The target was the DUF2283 domain-containing protein from Bacillus, possibly a single domain of it.

Target sequence (residues written without a prefix): MYAQNGAHNNSFRYNYDSDFDILYLFIGPPELSYEDELEPNIFLRYSEENEELKGALIMNYKYFDTKELKRKLPLHVDFNKINKDIFTSKKADSN

Starting antibody Fv (heavy chain H: and light chain L:, each numbered sequentially): VH: QVQLQQPGSELVRPGASVKLSCKASGYSSNYYFMHWVKQRPGQGLEWIGNIIPATGFTNYNEKFKRKATLTVDTSSNTAYMELSSLTSEDSAVYFCTVDPKGYWGQGTSVTVSS VL: DVVMTQTPLSLPVSLGDQASISCRSSQSLVSESQLRHFHWYLQKPGQSPKLLIYKVSDRASGVPDRFSGSGSGTDFTLKISRVEAEDLGVYFCSQLIRLRRTFGGGTKLEIK

The two are predicted to dock like this:
Amino acid sequence: MYAQNGAHNNSFRYNYDSDFDILYLFIGPPELSYEDELEPNIFLRYSEENEELKGALIMNYKYFDTKELKRKLPLHVDFNKINKDIFTSKKADSN
Amino acid sequence: QVQLQQPGSELVRPGASVKLSCKASGYSSNYYFMHWVKQRPGQGLEWIGNIIPATGFTNYNEKFKRKATLTVDTSSNTAYMELSSLTSEDSAVYFCTVDPKGYWGQGTSVTVSS
Amino acid sequence: DVVMTQTPLSLPVSLGDQASISCRSSQSLVSESQLRHFHWYLQKPGQSPKLLIYKVSDRASGVPDRFSGSGSGTDFTLKISRVEAEDLGVYFCSQLIRLRRTFGGGTKLEIK
Repeated sequence: MYAQNGAHNNSFRYNYDSDFDILYLFIGPPELSYEDELEPNIFLRYSEENEELKGALIMNYKYFDTKELKRKLPLHVDFNKINKDIFTSKKADSN
Repeated sequence: QVQLQQPGSELVRPGASVKLSCKASGYSSNYYFMHWVKQRPGQGLEWIGNIIPATGFTNYNEKFKRKATLTVDTSSNTAYMELSSLTSEDSAVYFCTVDPKGYWGQGTSVTVSS
Repeated sequence: DVVMTQTPLSLPVSLGDQASISCRSSQSLVSESQLRHFHWYLQKPGQSPKLLIYKVSDRASGVPDRFSGSGSGTDFTLKISRVEAEDLGVYFCSQLIRLRRTFGGGTKLEIK
């Protein structure tokens, strides 16, 4: 049984694919979802069951300005925390 | 079960403003898109705009940008649309709708009359 | 932005006839996510619109199999194989692209 992150942290889980430079953002527990293009390199994820927003997918992530992402995405995401997790320990992948 | 509750009618004078409510229930989160739609008598459906209650993020049809303002009170799970500077052209039924699979409010009939 | 053009505006029929309603989009719907948000609604007098067909061709719950939807790109069609009295009303197509939903102008299905 899957429990939501909730009380003390941001409401999002993330996964970063360093081979392809893709940031995946997830809201709530895993469920069948689909993507819809918001603009080049930015996709929103939606529940197949109820059409609620379930996250985002950002390609070429390391080249985006986080202020730009916060403005464009209909999500509340702490990109500074995510970038510390991703890039502080993975210098070899950041070209 | 998702439900959207709207008041039945509003009678207003030209030049005034009106604030229409849509109370949502039955959702597991506030990450849905609530759309507002206008229908004048004998006319089609016009999309006014939408809002995401969780973030307050809005999109507007350009035709309605200076007419309608969409807001949400997250504590009561109630969305609002304010229509300003009312004219007879604003007399219509206004619907709120979420997820086209049958979740429409019953609509609020606005009559602008001197 | 995207304009949805329905034809005909009025479609008089006799009960038991076949009926066909066309919807043309000013922008091609090519991705699966774009087609996923193409819907047909039926609005009966005094009622809110009701979902009839979603994802171009999938019938909503309780919709009889005499209703079928099809199409791709810019051209979409709703067909009714045998019109019944409860099918009368105004039909709308709708799409969602880049978070913006638009509707066709409507087709009134009525008795001739």

All structures and binding effects here were computed rather than measured, so experiments might show otherwise.

For L:H37K/L:R98K, predicted binding to the target was higher. In CDR-L1, L:H37 had hydrogen-bonded to the target's Y34 and E51 and packed against Y34. Lysine gave up the hydrogen bonds, kept the packing and formed a salt bridge with D36. Nearby, L:R36 gained a hydrogen bond to the E48 backbone, while H:P100 came to rest against N50. Position L:98 in CDR-L3 only grazed E37 and L38 with either side chain. A long, positive side chain plausibly suited this acidic strand, although neither change was tested alone. This mutant became the current lead.

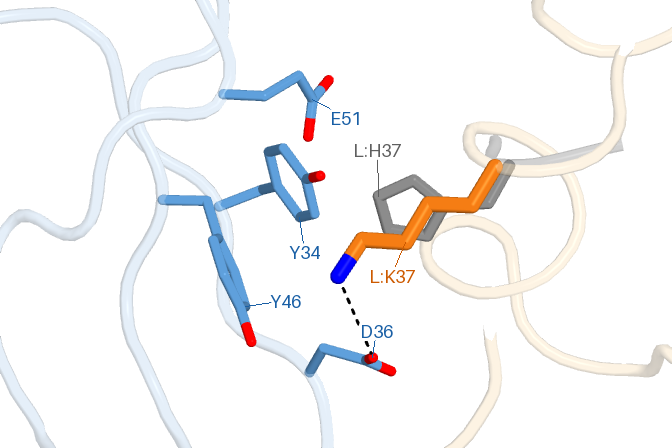
L:H37K is shown near Y34, D36, Y46 and E51, with the old side chain in gray, the new one in orange and target residues in blue. Dashes in these pictures mark polar contacts in a single prediction; the description keeps to bonds found in a majority of the models.

Next, H:I52N/L:R36I/L:L99W was examined. Predicted binding was sharply diminished, and no reliable bound arrangement emerged. In the current lead, H:I52 of CDR-H2 lay against P74, L:L99 of CDR-L3 against L38 and L44, and L:R36 against Y34, with a salt bridge to E51 besides its bond to E48. The mutant put a polar group beside proline, removed a positive charge and brought a bulky ring to a leucine patch. Any of these could have been responsible.

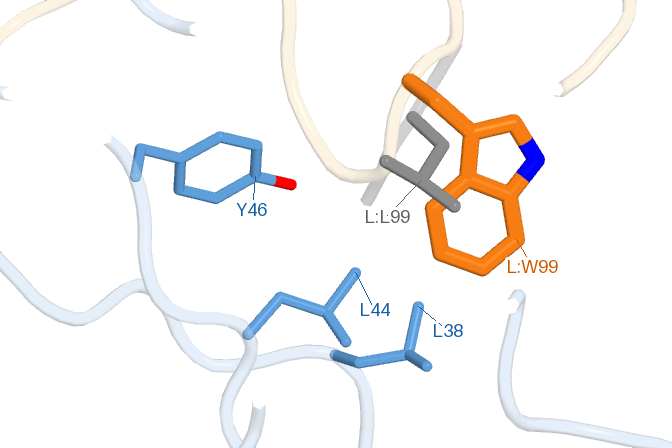
L:L99W is shown with L38, L44 and Y46, the mutant overlaid on the earlier design's pose.

H:D99K/L:R36Y was evaluated, and the prediction was strongly unfavorable. Again the antibody could not be placed on the target with confidence. H:D99 of CDR-H3 had made only slight contact with N50 and E51, and lysine reversed its charge. Tyrosine at L:36 could in principle pack against Y34, but it could not replace arginine's salt bridge with E51. The two effects could not be separated.

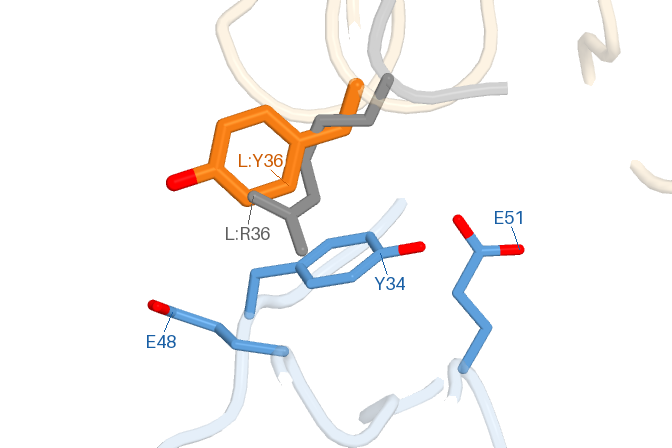
L:R36Y is shown with the target's Y34, E48 and E51.

For H:S29G, modelled binding held steady. The CDR-H1 serine had hydrogen-bonded to E52, whereas glycine, with no hydroxyl, merely brushed it. A hydrogen bond from H:T55 to the P74 backbone also disappeared. These bonds apparently added little, as often happens where water can take a partner's place. The current lead was kept.

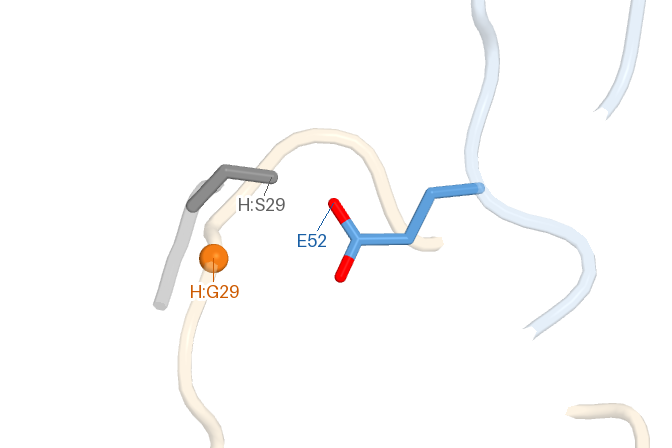
H:S29G is shown with the target's E52.

When H:D99N was examined, expected binding was diminished. Asparagine stayed at the fringe of N50 and E51, just as aspartate had. The losses came elsewhere: L:R36 let go of the E48 backbone and E51, and H:T55 lost its bond to the P74 backbone. Removing a negative charge near a glutamate might seem helpful, but this aspartate may have served to organize the antibody's own loops. The change was dropped.

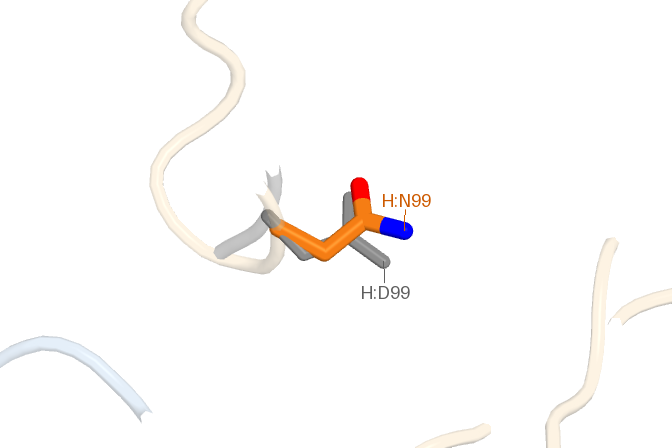
H:D99N is shown, with no target residue close enough to be drawn.

H:Y32H was evaluated, and the computed effect was neutral. The CDR-H1 tyrosine had only skimmed E52, and histidine made no persistent contact. The antibody shifted on the target, and H:T55 again lost its bond to the P74 backbone. At this stage the tyrosine seemed to contribute little, but histidine offered no advantage and was not adopted.

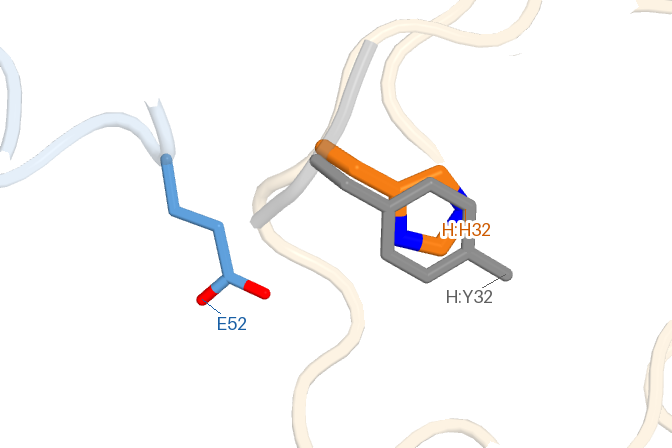
H:Y32H is shown with the target's E52.

For H:I52Q, predicted binding was about the same. Glutamine packed against P74 as isoleucine had, presumably through its methylene groups. Around it, H:F33 moved from Y46 to P74, and H:T55 traded its hydrogen bonds with P74 and H76 for packing on L75. The backbone of H:A54 bonded to H76 instead. Gains and losses appeared to cancel, and the current lead stood.

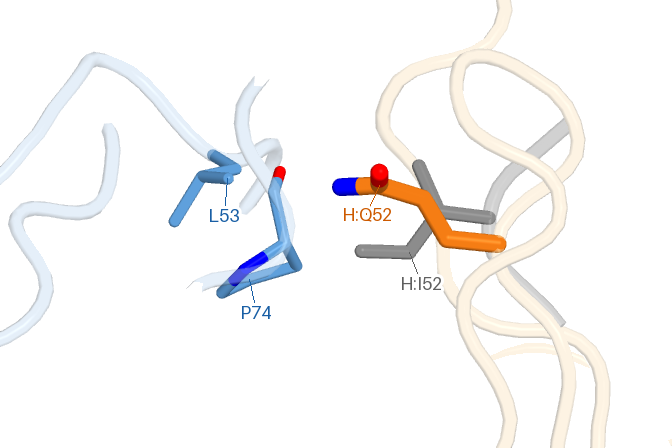
H:I52Q is shown with the target's L53 and P74.

H:F33V/H:D99Y was examined next, and modelled binding was greatly diminished. In CDR-H1, H:F33 had packed against Y46, but the shorter valine hardly reached Y46 or E51. The new tyrosine packed on E51, while L:R36 lost its salt bridge there and its bond to the E48 backbone, pairing with the E48 side chain instead. L:L99 moved from L38 to Y46. As with H:D99N, loss of the aspartate coincided with a disturbed L:R36, though the missing phenyl ring may also have mattered.

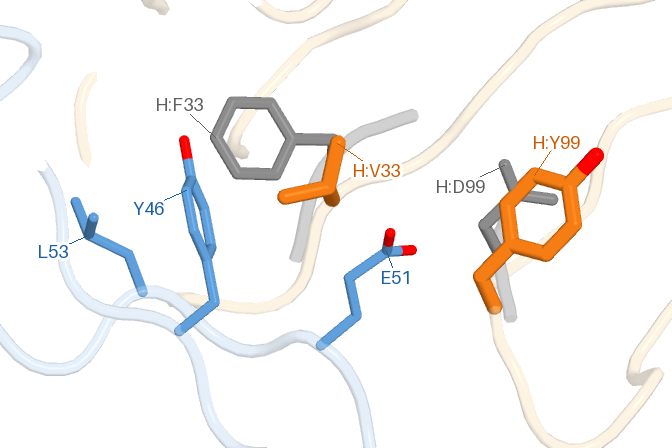
H:F33V/H:D99Y is shown with the target's Y46, E51 and L53.

H:T55I was evaluated, and the predicted effect was strongly unfavorable. This CDR-H2 threonine had packed against P74 and H76 and hydrogen-bonded to both. With isoleucine, the antibody adopted a different pose, in which the new side chain lay against I22. Other mutants had shed these hydrogen bonds without penalty, so their loss alone was an unlikely explanation. The larger, wholly nonpolar side chain may have fitted poorly against this loop.

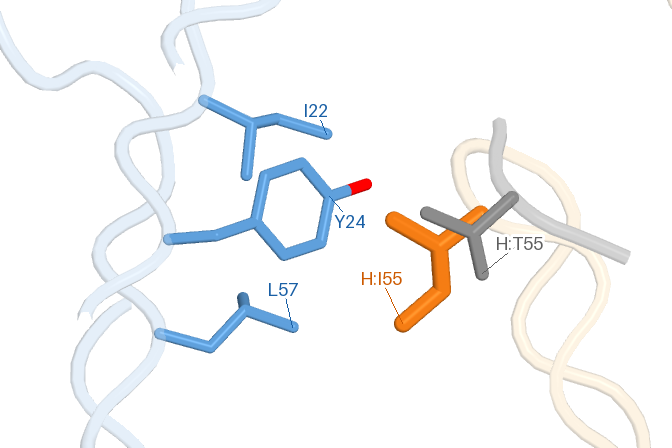
H:T55I is shown with I22, Y24 and L57, the old binder overlaid on the new pose.

For H:S28H/H:F33A, expected binding was lower. Neither serine nor histidine at H:28, in CDR-H1, made lasting contact with the target. Alanine at H:33 lost the packing on Y46 and found nothing in its place. Together with the valine mutant, this suggested that H:33 needed a large side chain to reach the target, although it was never changed alone.

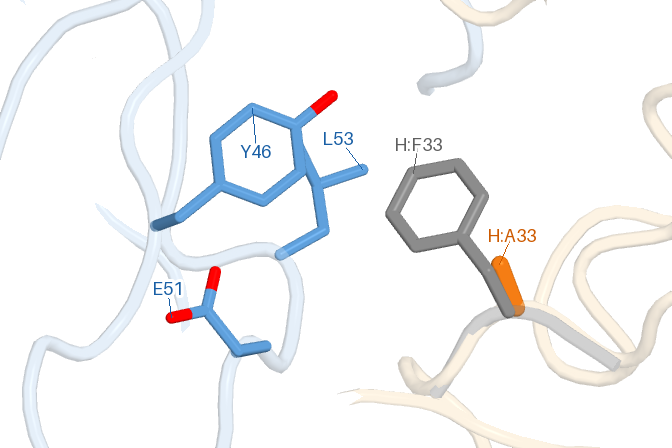
H:F33A is shown with the target's Y46, E51 and L53.

When H:I52V was examined, predicted binding was enhanced. Valine, one carbon smaller, kept only a glancing contact with P74. However, H:F33 now packed on that proline, and H:T55 packed on L75 while losing its hydrogen bonds to P74 and H76. The benefit may have come from the neighbors settling against the loop, but glutamine had caused a similar rearrangement without a gain, so the contacts did not fully explain it. The mutant became the current lead.

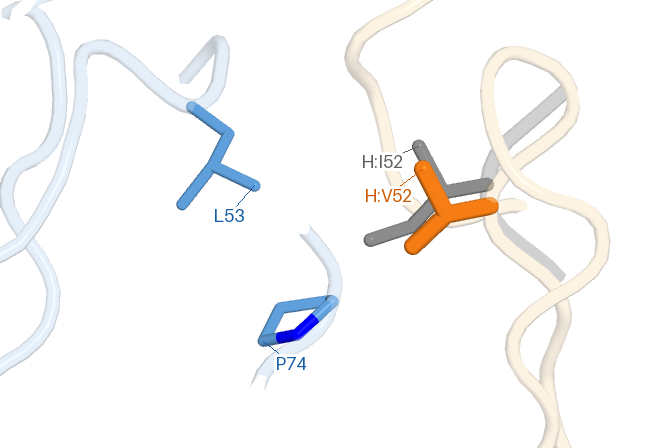
H:I52V is shown with the target's L53 and P74.

H:S29I/H:P100R/L:R36N was evaluated, and the prediction was strongly unfavorable. No dependable complex was obtained. Isoleucine could not make the serine's hydrogen bond to E52, and arginine added bulk where H:P100 of CDR-H3 had lain against N50 and E51. Asparagine at L:36 lacked both the reach and the charge of arginine. Every mutant that replaced L:R36 had lost a well-defined pose, which pointed to that residue, though each carried other changes too.

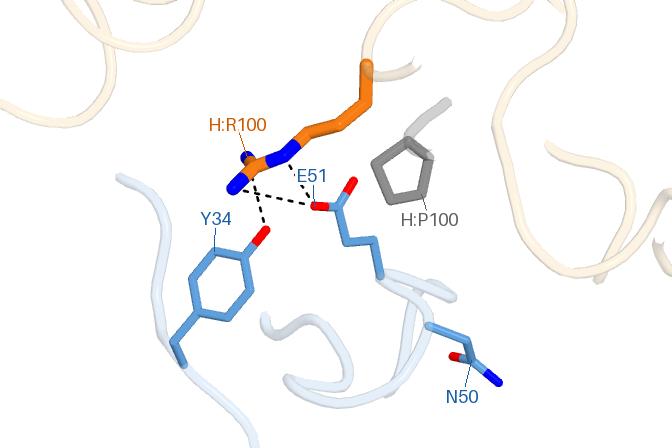
H:P100R is shown with the target's Y34, N50 and E51.

For H:P100S, computed binding was higher. Proline had only packed against N50 and E51, whereas serine packed on N50 and hydrogen-bonded to its backbone. New packing also appeared between H:Y27 and E52, H:Y31 and L75, and H:D99 and E51. Unlike proline, serine can donate hydrogen bonds and leaves the backbone flexible, which may have let CDR-H3 fit this polar loop more closely. The change was carried into the current lead.

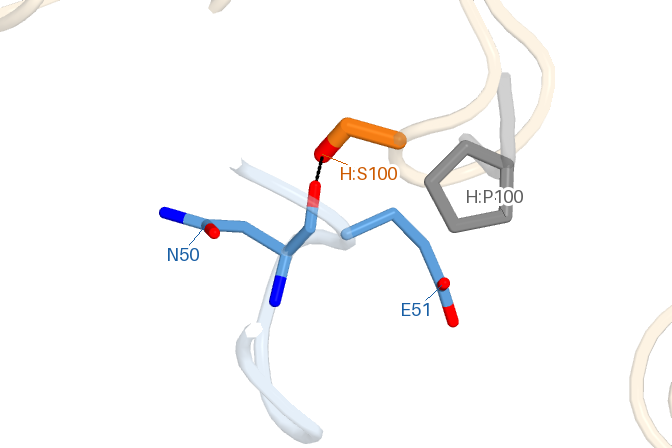
H:P100S is shown with the target's N50 and E51.

L:V30T was examined, and predicted binding was essentially unaffected. This CDR-L1 position had no sustained contact with the target before or after. Exchanging a methyl group for a hydroxyl kept the shape and gave the new group no target partner. The change was not retained.

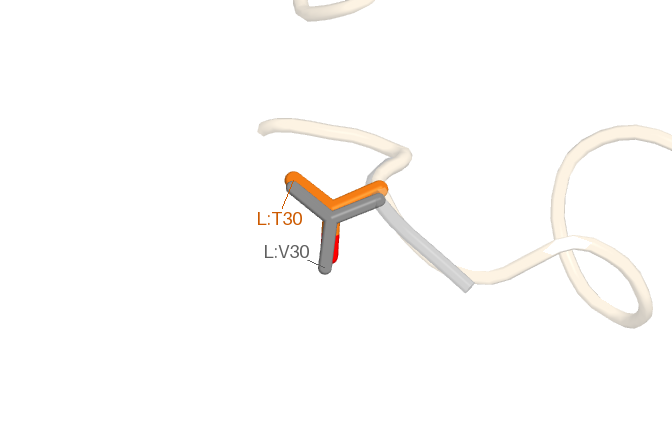
L:V30T is shown, with no target residue near enough to be drawn.

H:V52L/H:G56S/L:R101L was evaluated, and the modelled effect was favorable. Where valine had scarcely reached P74, leucine packed against both L53 and P74. Positions H:56 in CDR-H2 and L:101 in CDR-L3 stayed out of regular contact. H:Y32 gained hydrogen bonds to N50, including its backbone, and H:Y31 exchanged packing on L75 for E52. H:Y27 left E52, and H:F33 left Y46. Leucine's bridging of two nonpolar residues was the most direct explanation, but indirect effects of the other changes could not be excluded. All three were kept.

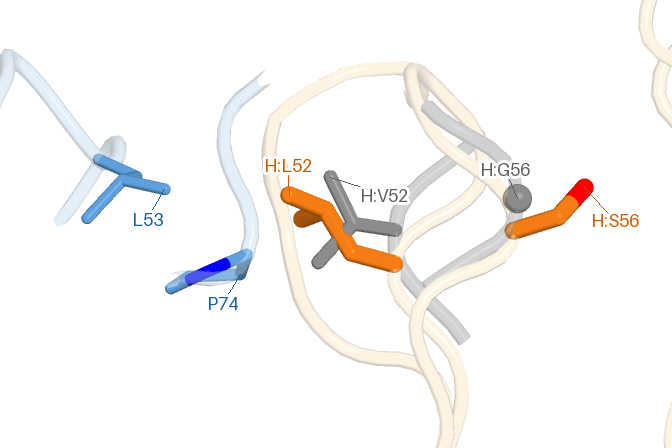
H:V52L/H:G56S is shown with the target's L53 and P74.

This mutant was the best design overall, with a confidently modelled interface and far better predicted binding than the starting antibody. Relative to the start, it carried H:I52L/H:G56S/H:P100S/L:H37K/L:R98K/L:R101L.

Final sequence: VH: QVQLQQPGSELVRPGASVKLSCKASGYSSNYYFMHWVKQRPGQGLEWIGNILPATSFTNYNEKFKRKATLTVDTSSNTAYMELSSLTSEDSAVYFCTVDSKGYWGQGTSVTVSS VL: DVVMTQTPLSLPVSLGDQASISCRSSQSLVSESQLRKFHWYLQKPGQSPKLLIYKVSDRASGVPDRFSGSGSGTDFTLKISRVEAEDLGVYFCSQLIKLRLTFGGGTKLEIK

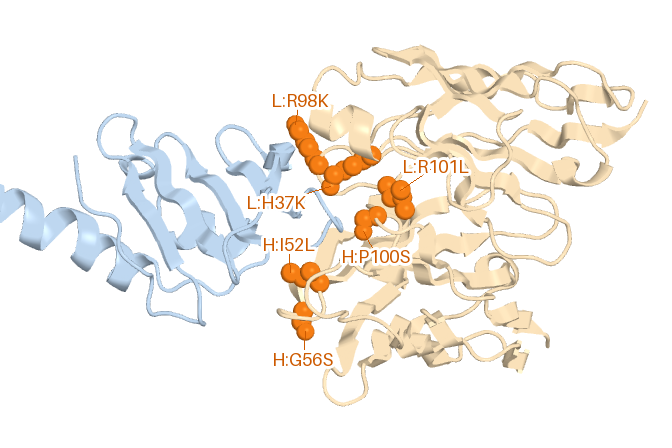
The whole final complex is shown with the target in pale blue, the binder in pale orange and the side chains that differ from the start as orange spheres.

Against this target, the predictions favored long, positive side chains at the acidic patch around Y34, with L:R36 pairing with E51 and L:K37 with D36, which L:S33 also hydrogen-bonded. They favored nonpolar packing around P74 from H:F33, H:L52 and H:F57, with a small, polar threonine at H:55. Along the N50 to L53 loop, they favored a small hydrogen-bond donor at H:100, accompanied in the final design by the aromatic rings and hydrogen bonds of H:Y31 and H:Y32. Leucine at L:99 covered L38 and L44.

The predictions argued against isoleucine at H:55 and against replacing H:D99, despite its modest contact with the target. Replacing L:R36 or shrinking H:F33 also looked best avoided, although that evidence came only from combined changes.